Designing a nanobody against a Flavobacteriaceae cytochrome c domain-containing protein

The target, a cytochrome c domain-containing protein or possibly one domain of it: MKKIFKILIIVFGGLLMHSCYYDDLVERPLPEIPDDQEILYATDIQVGIWDKKCTGCHNASNSLDLREGVSYNNLVPEYVIANNADTSPLFLQLLTGHGNTDGNEKAFIKGWINQGAKNN

The starting binder, a 120-residue nanobody: QVQLQESGGGLVQPGGSLRLSCTASESISSLHNVGWYRQISGKERELVARITIKPGLIDYSDSVKGRFTITRDNTKNTVYLQMNSLKRGDTAVYYCNAIQYRSGLYRSIWGQGTQVTVSS

Backbone model:
């Protein structure tokens, strides 16, 4: 077999093995936040998520401003139903892919809402 | 894997009506939520209307309330968007989205989109 053909077979076979392996394991459940771990809005959510991923678009020029000091009252109760992340518009929007949040960020937001959506 | 097929888009005059359909390859009743989103040229994809299956909550964006109605037919695995009193500002690609939830895993599924053009 020619050297190029052997290389193509190895690469193609490796891609198939790699693709099948990853496809079977692509998606993971959200991480669980321990029941006794209080999620803090001012640090875990505002600094950890809003300030890093959202305020570039969600600032004074947006009808939904997520900057520090104003974000909580702009979100709660219109977009956040305390104790019910699964019906909260904020969480539902993030589940579609909006904001490109990762699994840890979604878990923190879900957890914060389900802990009563405190302004803590 | 759930697949979604949209249909019903087209060209319509201002004040006209269209009905969009989104047919799922699985039962709508097993989804976490299903709805319609749109992308107006040059803008981010935005909510139009959504059904959260449990408890059956329906959400509309303010821009479409009173003009658009989302419904479902579980026997056909189809969600409909009835669009009445169409305005030029409703011109967009309309996408169906479904969220599946199972044992902590959320999966977001998008259709391919259907163009709605409101023009005189």
């Amino acid at each position: 077999m020619k050297k190029i053909f052997k290389i193509l077979i190895i690469v193609f076979g490796g891609l198939l093995m790699h693709s099948c392996y990853y496809d079977d394991l692509v998606e993971r459940p959200l991480p669980e936040i321990p029941d006794d771990q209080e999620i803090l809005y001012a640090t875990d959510i505002q600094v950890g998520i809003w300030d890093k991923k959202c305020t570039g678009c969600h600032n004074a020029s947006n009808s939904l401003d997520l900057r520090e000091g104003v974000s909580y009252n702009n979100l709660v109760p219109e977009y956040v139903i305390a104790n019910n992340a699964d019906t909260s518009p904020l969480f539902l929007q993030l589940l579609t892919g909006h904001g490109n949040t990762d699994g840890n960020e979604k878990a923190f937001i879900k957890g914060w809402i389900n802990q009563g959506a405190k302004n803590n | 894997q759930v697949q979604l097929q949209e249909s019903g888009g087209g060209l319509v005059q201002p004040g006209g009506s269209l009905r969009l359909s989104c047919t799922a390859s699985e039962s709508i009743s097993s989804l976490h939520n299903v709805g319609w989103y749109r992308q107006i040229s040059g803008k981010e994809r935005e909510l139009v209307a959504r059904i959260t299956i449990k408890p059956g909550l329906i959400d509309y964006s303010d821009s479409v309330k009173g003009r658009f109605t989302i419904t479902r037919d579980n026997t056909k695995n189809t969600v409909y968007l009835q669009m009445n009193s169409l305005k030029r500002g409703d011109t967009a690609v309309y996408y169906c989205n479904a969220i599946q939830y199972r044992s902590g895993l959320y999966r977001s599924i998008w259709g391919q989109g259907t163009q709605v053009t409101v023009s005189s």

The site includes target helix residues P89, F91, L92, Q93, L95, T96 and K110, along with loop residues E27 to L30, S63, E78, D86 and T87. Numbering runs sequentially along each chain, with no antibody scheme, and every mutation is in the binder. All structures and binding changes here are computed, and none has been checked by measurement.

1. Problem: If H32N/Q100R is the only change from the start, does binding stay the same? Solution: No, it is predicted to decrease. In CDR1, H32 hydrogen-bonds to target D86, whereas N32 finds no steady partner and the binder shifts. Position 100 in CDR3 has no lasting contact either way, so the lost histidine is the likelier cause.

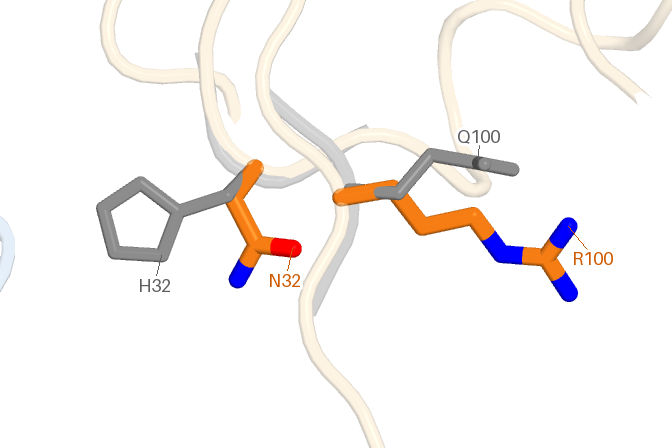
H32N/Q100R, with old side chains gray and new ones orange; target residues, blue in these close-ups, are too distant to appear here. These views use one predicted model apiece and draw its polar contacts as dashes; the text goes by what most predictions agree on, which may be fewer bonds.

2. Problem: Is T52V/P55T tolerated without loss of affinity? Solution: No, predicted affinity drops sharply. In CDR2, T52 only grazes target D86, T87 and L92, and P55 grazes T87. The mutant cannot be placed reliably on the target, and such light contacts do not explain why.

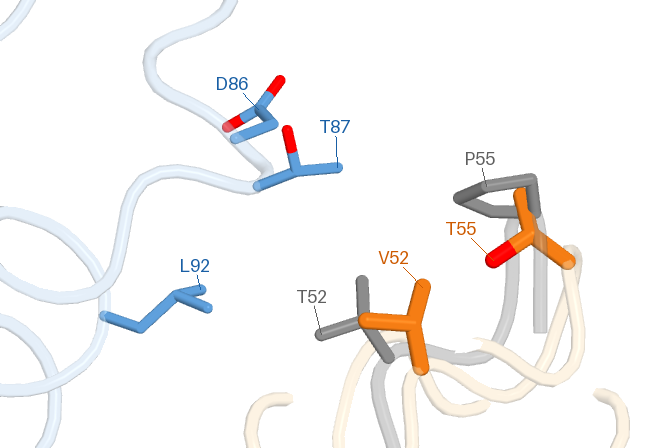
T52V/P55T beside target D86, T87 and L92.

3. Problem: Could T52N/G104V give the binder a tighter hold? Solution: No, the modelled hold is far looser, with no dependable binding arrangement. G104 in CDR3 normally shares a backbone hydrogen bond with target L30. Valine may restrict the loop shape that glycine allows, though T52N could also contribute.

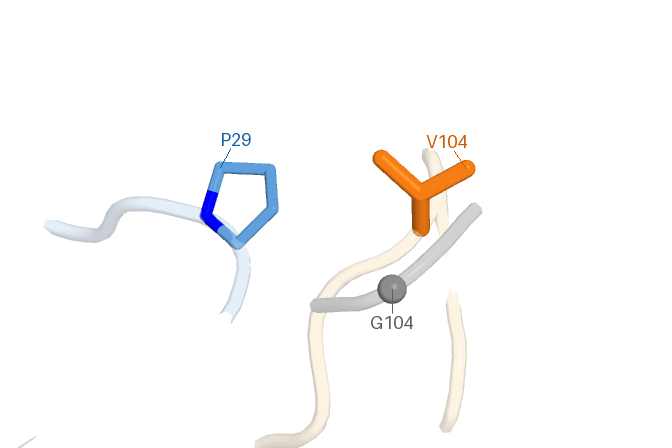
G104V beside target P29.

4. Problem: Does binding remain the same with L105N/R107K? Solution: No, it is computed to weaken. In CDR3, L105 loses its seat against target E27, R28 and P29, and the salt bridge from R107 to target E27 disappears. The binder moves, leaving N105 brushing target Q93 and K107 brushing target E78, Y79 and P89. Keeping the positive charge is apparently not enough in this pair.

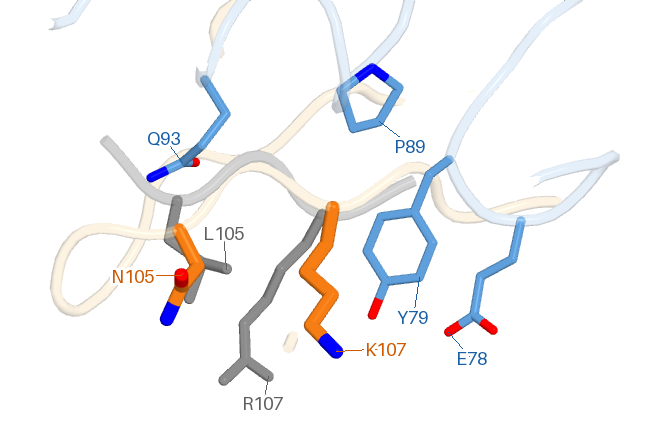
L105N/R107K with target E78, Y79, P89 and Q93.

5. Problem: Can the binder take T52I/I99L without losing affinity? Solution: No, a large loss is predicted. I99 in CDR3 starts against target L95, and the mutant has no convincing placement. Leucine's different branching may fit the helix poorly, or isoleucine may be too bulky at 52.

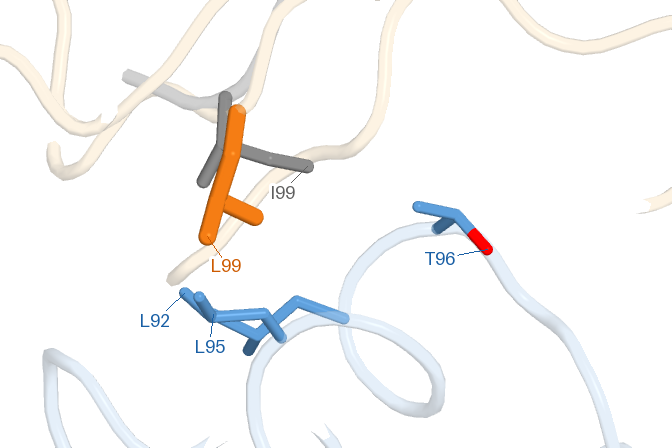
I99L facing target L92, L95 and T96.

6. Problem: Could N33A/T52V tighten the hold? Solution: Yes, a tighter hold is predicted, and this mutant becomes the current lead. Both positions still lightly touch target L92, while binder H32 gains a hydrogen bond to the backbone of target D86. Small nonpolar side chains plausibly suit a neighboring leucine better than polar ones. T52V also appears in mutant 2, so its partner mutation seems to matter.

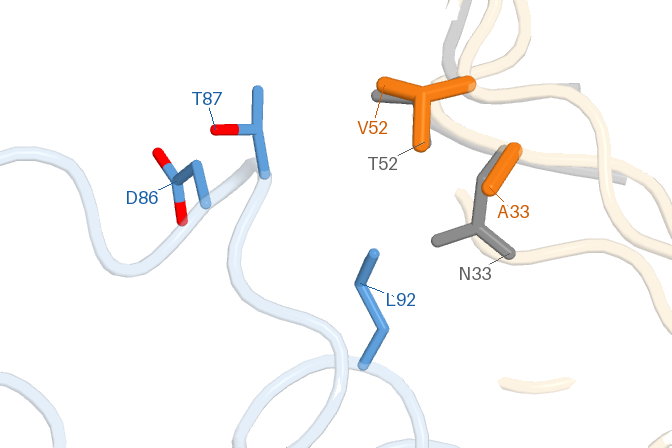
N33A/T52V near target D86, T87 and L92.

7. Problem: If H32L/R50Y is the only difference from the current lead, is binding unchanged? Solution: No, it is predicted to increase, and both mutations carry forward. L32 gives up the hydrogen bond but rests against target D86 and L92. In CDR2, R50's contact with target L92 gives way to Y50 lying against target P89. Binder A33 and V52 settle closer, and framework Y37 trades target T96 for a hydrogen bond to Q93. Better nonpolar packing may outweigh the loss of G104's bond to target L30 and L105's contact with target E27.

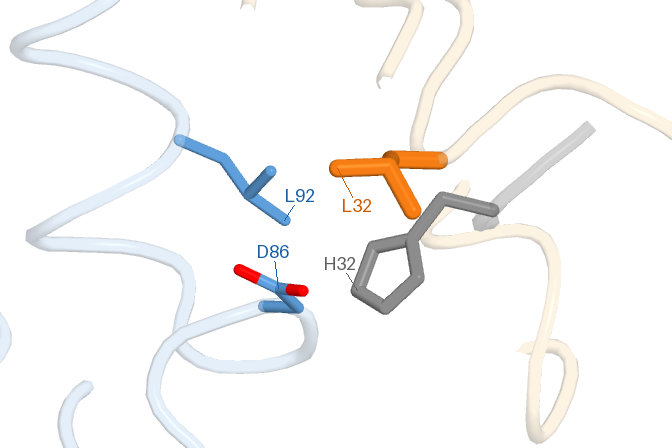
H32L beside target D86 and L92.

8. Problem: Is L32A/D59E tolerated? Solution: No, much of the predicted affinity is lost. A32 loses target D86 and hardly reaches L92. In CDR2, E59 reaches target Y79 and P89 but remains near the like-charged target E78. The binder shifts, and A33 and Y50 lose their packing, suggesting that alanine is too small, glutamate is disruptive, or both.

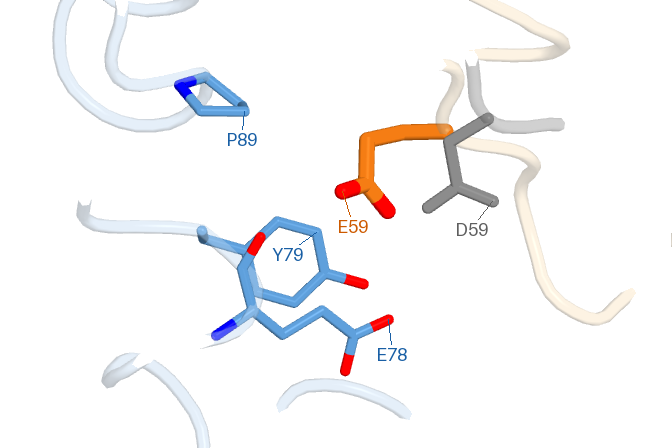
D59E with target E78, Y79 and P89.

9. Problem: Could I99Y/Y106N strengthen the grip? Solution: No, the computed grip is far weaker, with no reliable placement. In the current lead, I99 covers target L92, L95 and T96. Y106, also in CDR3, nestles against target L30, F91 and L95 and hydrogen-bonds to D86 and K110. Asparagine probably cannot fill that space, while tyrosine at 99 may crowd the helix.

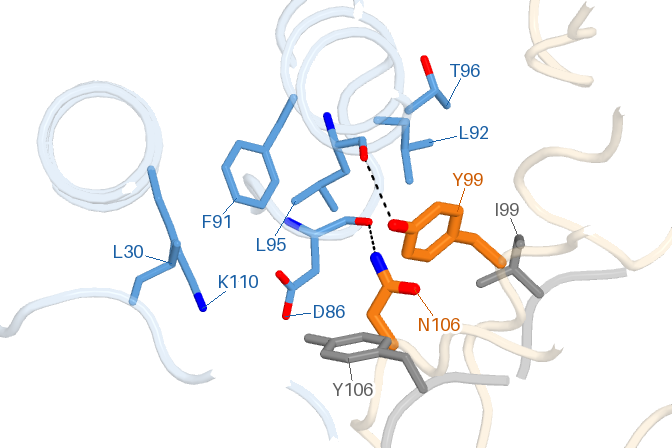
I99Y/Y106N among target L30, D86, F91, L92, L95, T96 and K110.

10. Problem: Does A33L/Y50I leave binding as it is? Solution: No, binding is expected to decrease. L33 still meets target L92, but I50 sits against target Q93 instead of P89, and binder I99 loses target L92. New contacts, including binder V52 with target P89, apparently do not compensate.

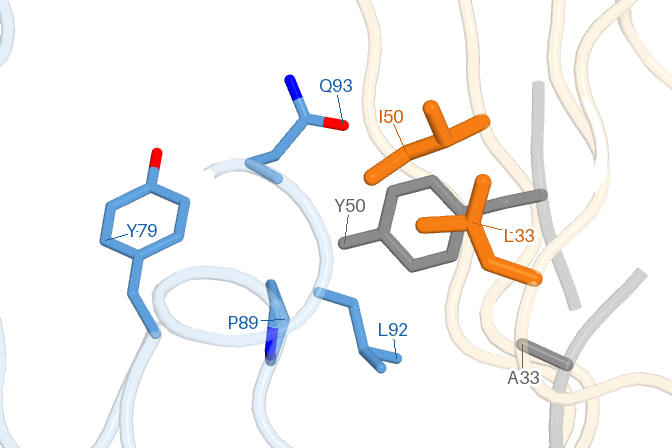
A33L/Y50I near target Y79, P89, L92 and Q93.

11. Problem: Does affinity survive Y50K/Y106V? Solution: No, it falls steeply in the prediction, and the complex becomes uncertain. Both aromatic rings go. Lysine may be a poor partner for target P89, and valine cannot reproduce the hydrogen bonds to target D86 and K110.

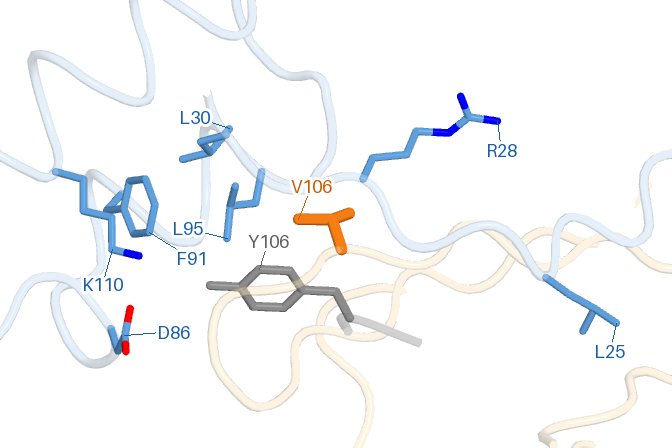
Y106V with nearby target residues, including L30, D86, F91, L95 and K110.

12. Problem: Could L32V/N97G give a firmer hold? Solution: No, a much looser one is predicted, without a trustworthy structure. Valine may be too short to span target D86 and L92. N97 in CDR3 only skims target T96, but glycine could loosen the base of the loop.

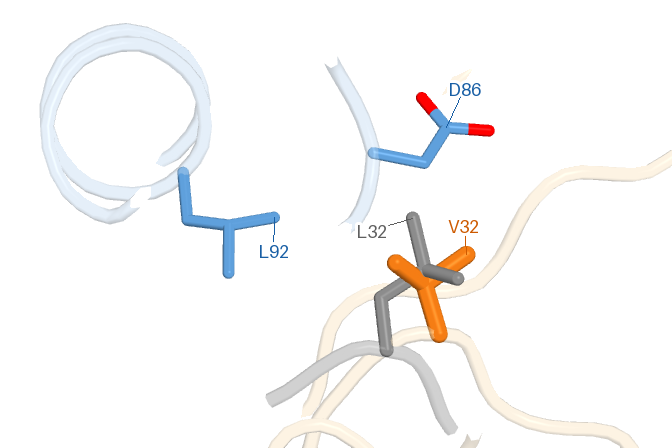
L32V beside target D86 and L92.

13. Problem: With only V52L/Y106F changed, does binding stay level? Solution: No, predicted binding falls greatly, and no placement is convincing. Phenylalanine keeps the ring but lacks the hydroxyl for bonding to target D86 and K110. Leucine may also overfill V52's spot against target T87 and L92.

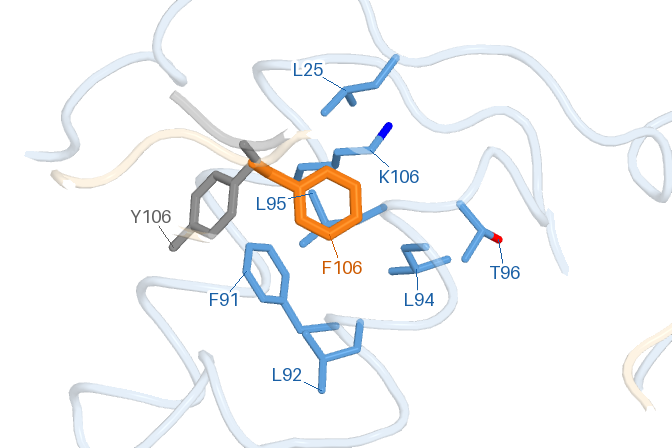
Y106F with target residues including F91, L92, L95 and T96.

14. Problem: Is P55T/G56N tolerated without loss of affinity? Solution: Yes, predicted affinity even improves, making this the current lead. Unlike P55, T55 sits steadily against target T87, and binder K54 joins it, while position 56 still has no steady partner. Replacing proline and glycine may reshape CDR2. P55T also appears in mutant 2, so any benefit seems to depend on context.

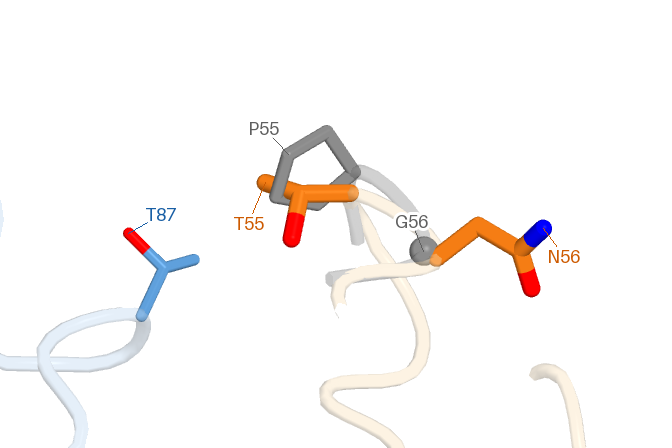
P55T/G56N beside target T87.

15. Problem: Could Y50E/Y106A improve the hold? Solution: No, the modelled hold is far weaker, with no dependable arrangement. Alanine removes the ring lying against target F91 and L95. Glutamate replaces the ring on target P89 with a negative charge, probably a poor match for nonpolar proline.

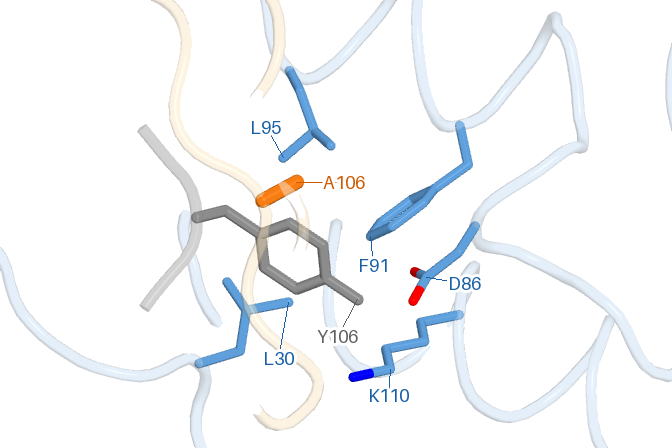
Y106A among target L30, D86, F91, L95 and K110.

16. Problem: Is binding the same with Y50Q/Y106F? Solution: No, a large decrease is predicted, and the binder's position is unresolved. As in mutant 13, the hydroxyl serving target D86 and K110 is missing, which suggests that it matters. Losing Y50's ring against target P89 could contribute too.

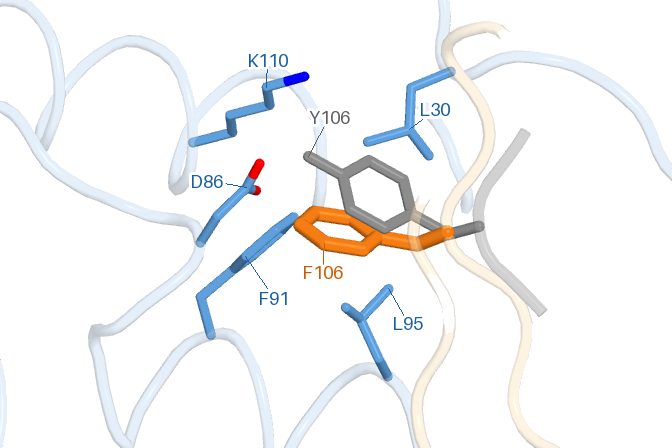
Y106F among target L30, D86, F91, L95 and K110.

The best design is mutant 14, which carries H32L/N33A/R50Y/T52V/P55T/G56N. Its interface is confidently modelled, and it is predicted to bind far better than the start.

Its sequence: QVQLQESGGGLVQPGGSLRLSCTASESISSLLAVGWYRQISGKERELVAYIVIKTNLIDYSDSVKGRFTITRDNTKNTVYLQMNSLKRGDTAVYYCNAIQYRSGLYRSIWGQGTQVTVSS

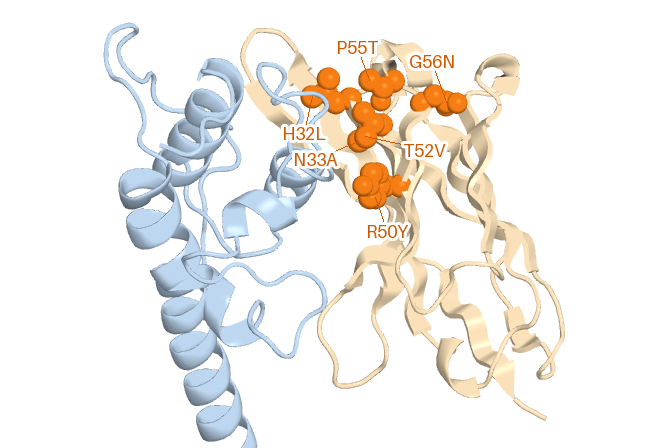
The final complex, with the target pale blue, the binder pale orange and side chains changed from the start as orange spheres.

What does this target want from a binder? The predictions favor nonpolar cover around target L92, supplied by binder L32, a small A33, V52 and I99, which also reaches target L95 and T96. They favor an aromatic Y50 against target P89, and a CDR2 that brings K54 and T55 to target T87. Binder Y106 supplies both a ring for packing and a hydroxyl for target D86 and K110. Around these, L105 meets target R28 and P29, Y37 bonds to target Q93, and W110 rests on target T96.

The predictions argue against replacing Y106, since every mutant that does so fares far worse. They also disfavor mutants with shorter side chains at 32, bulkier ones at 33 or 52, or replacements for Y50, I99, G104, L105 or R107. Every mutation comes in a pair, so these preferences at single positions remain inferences.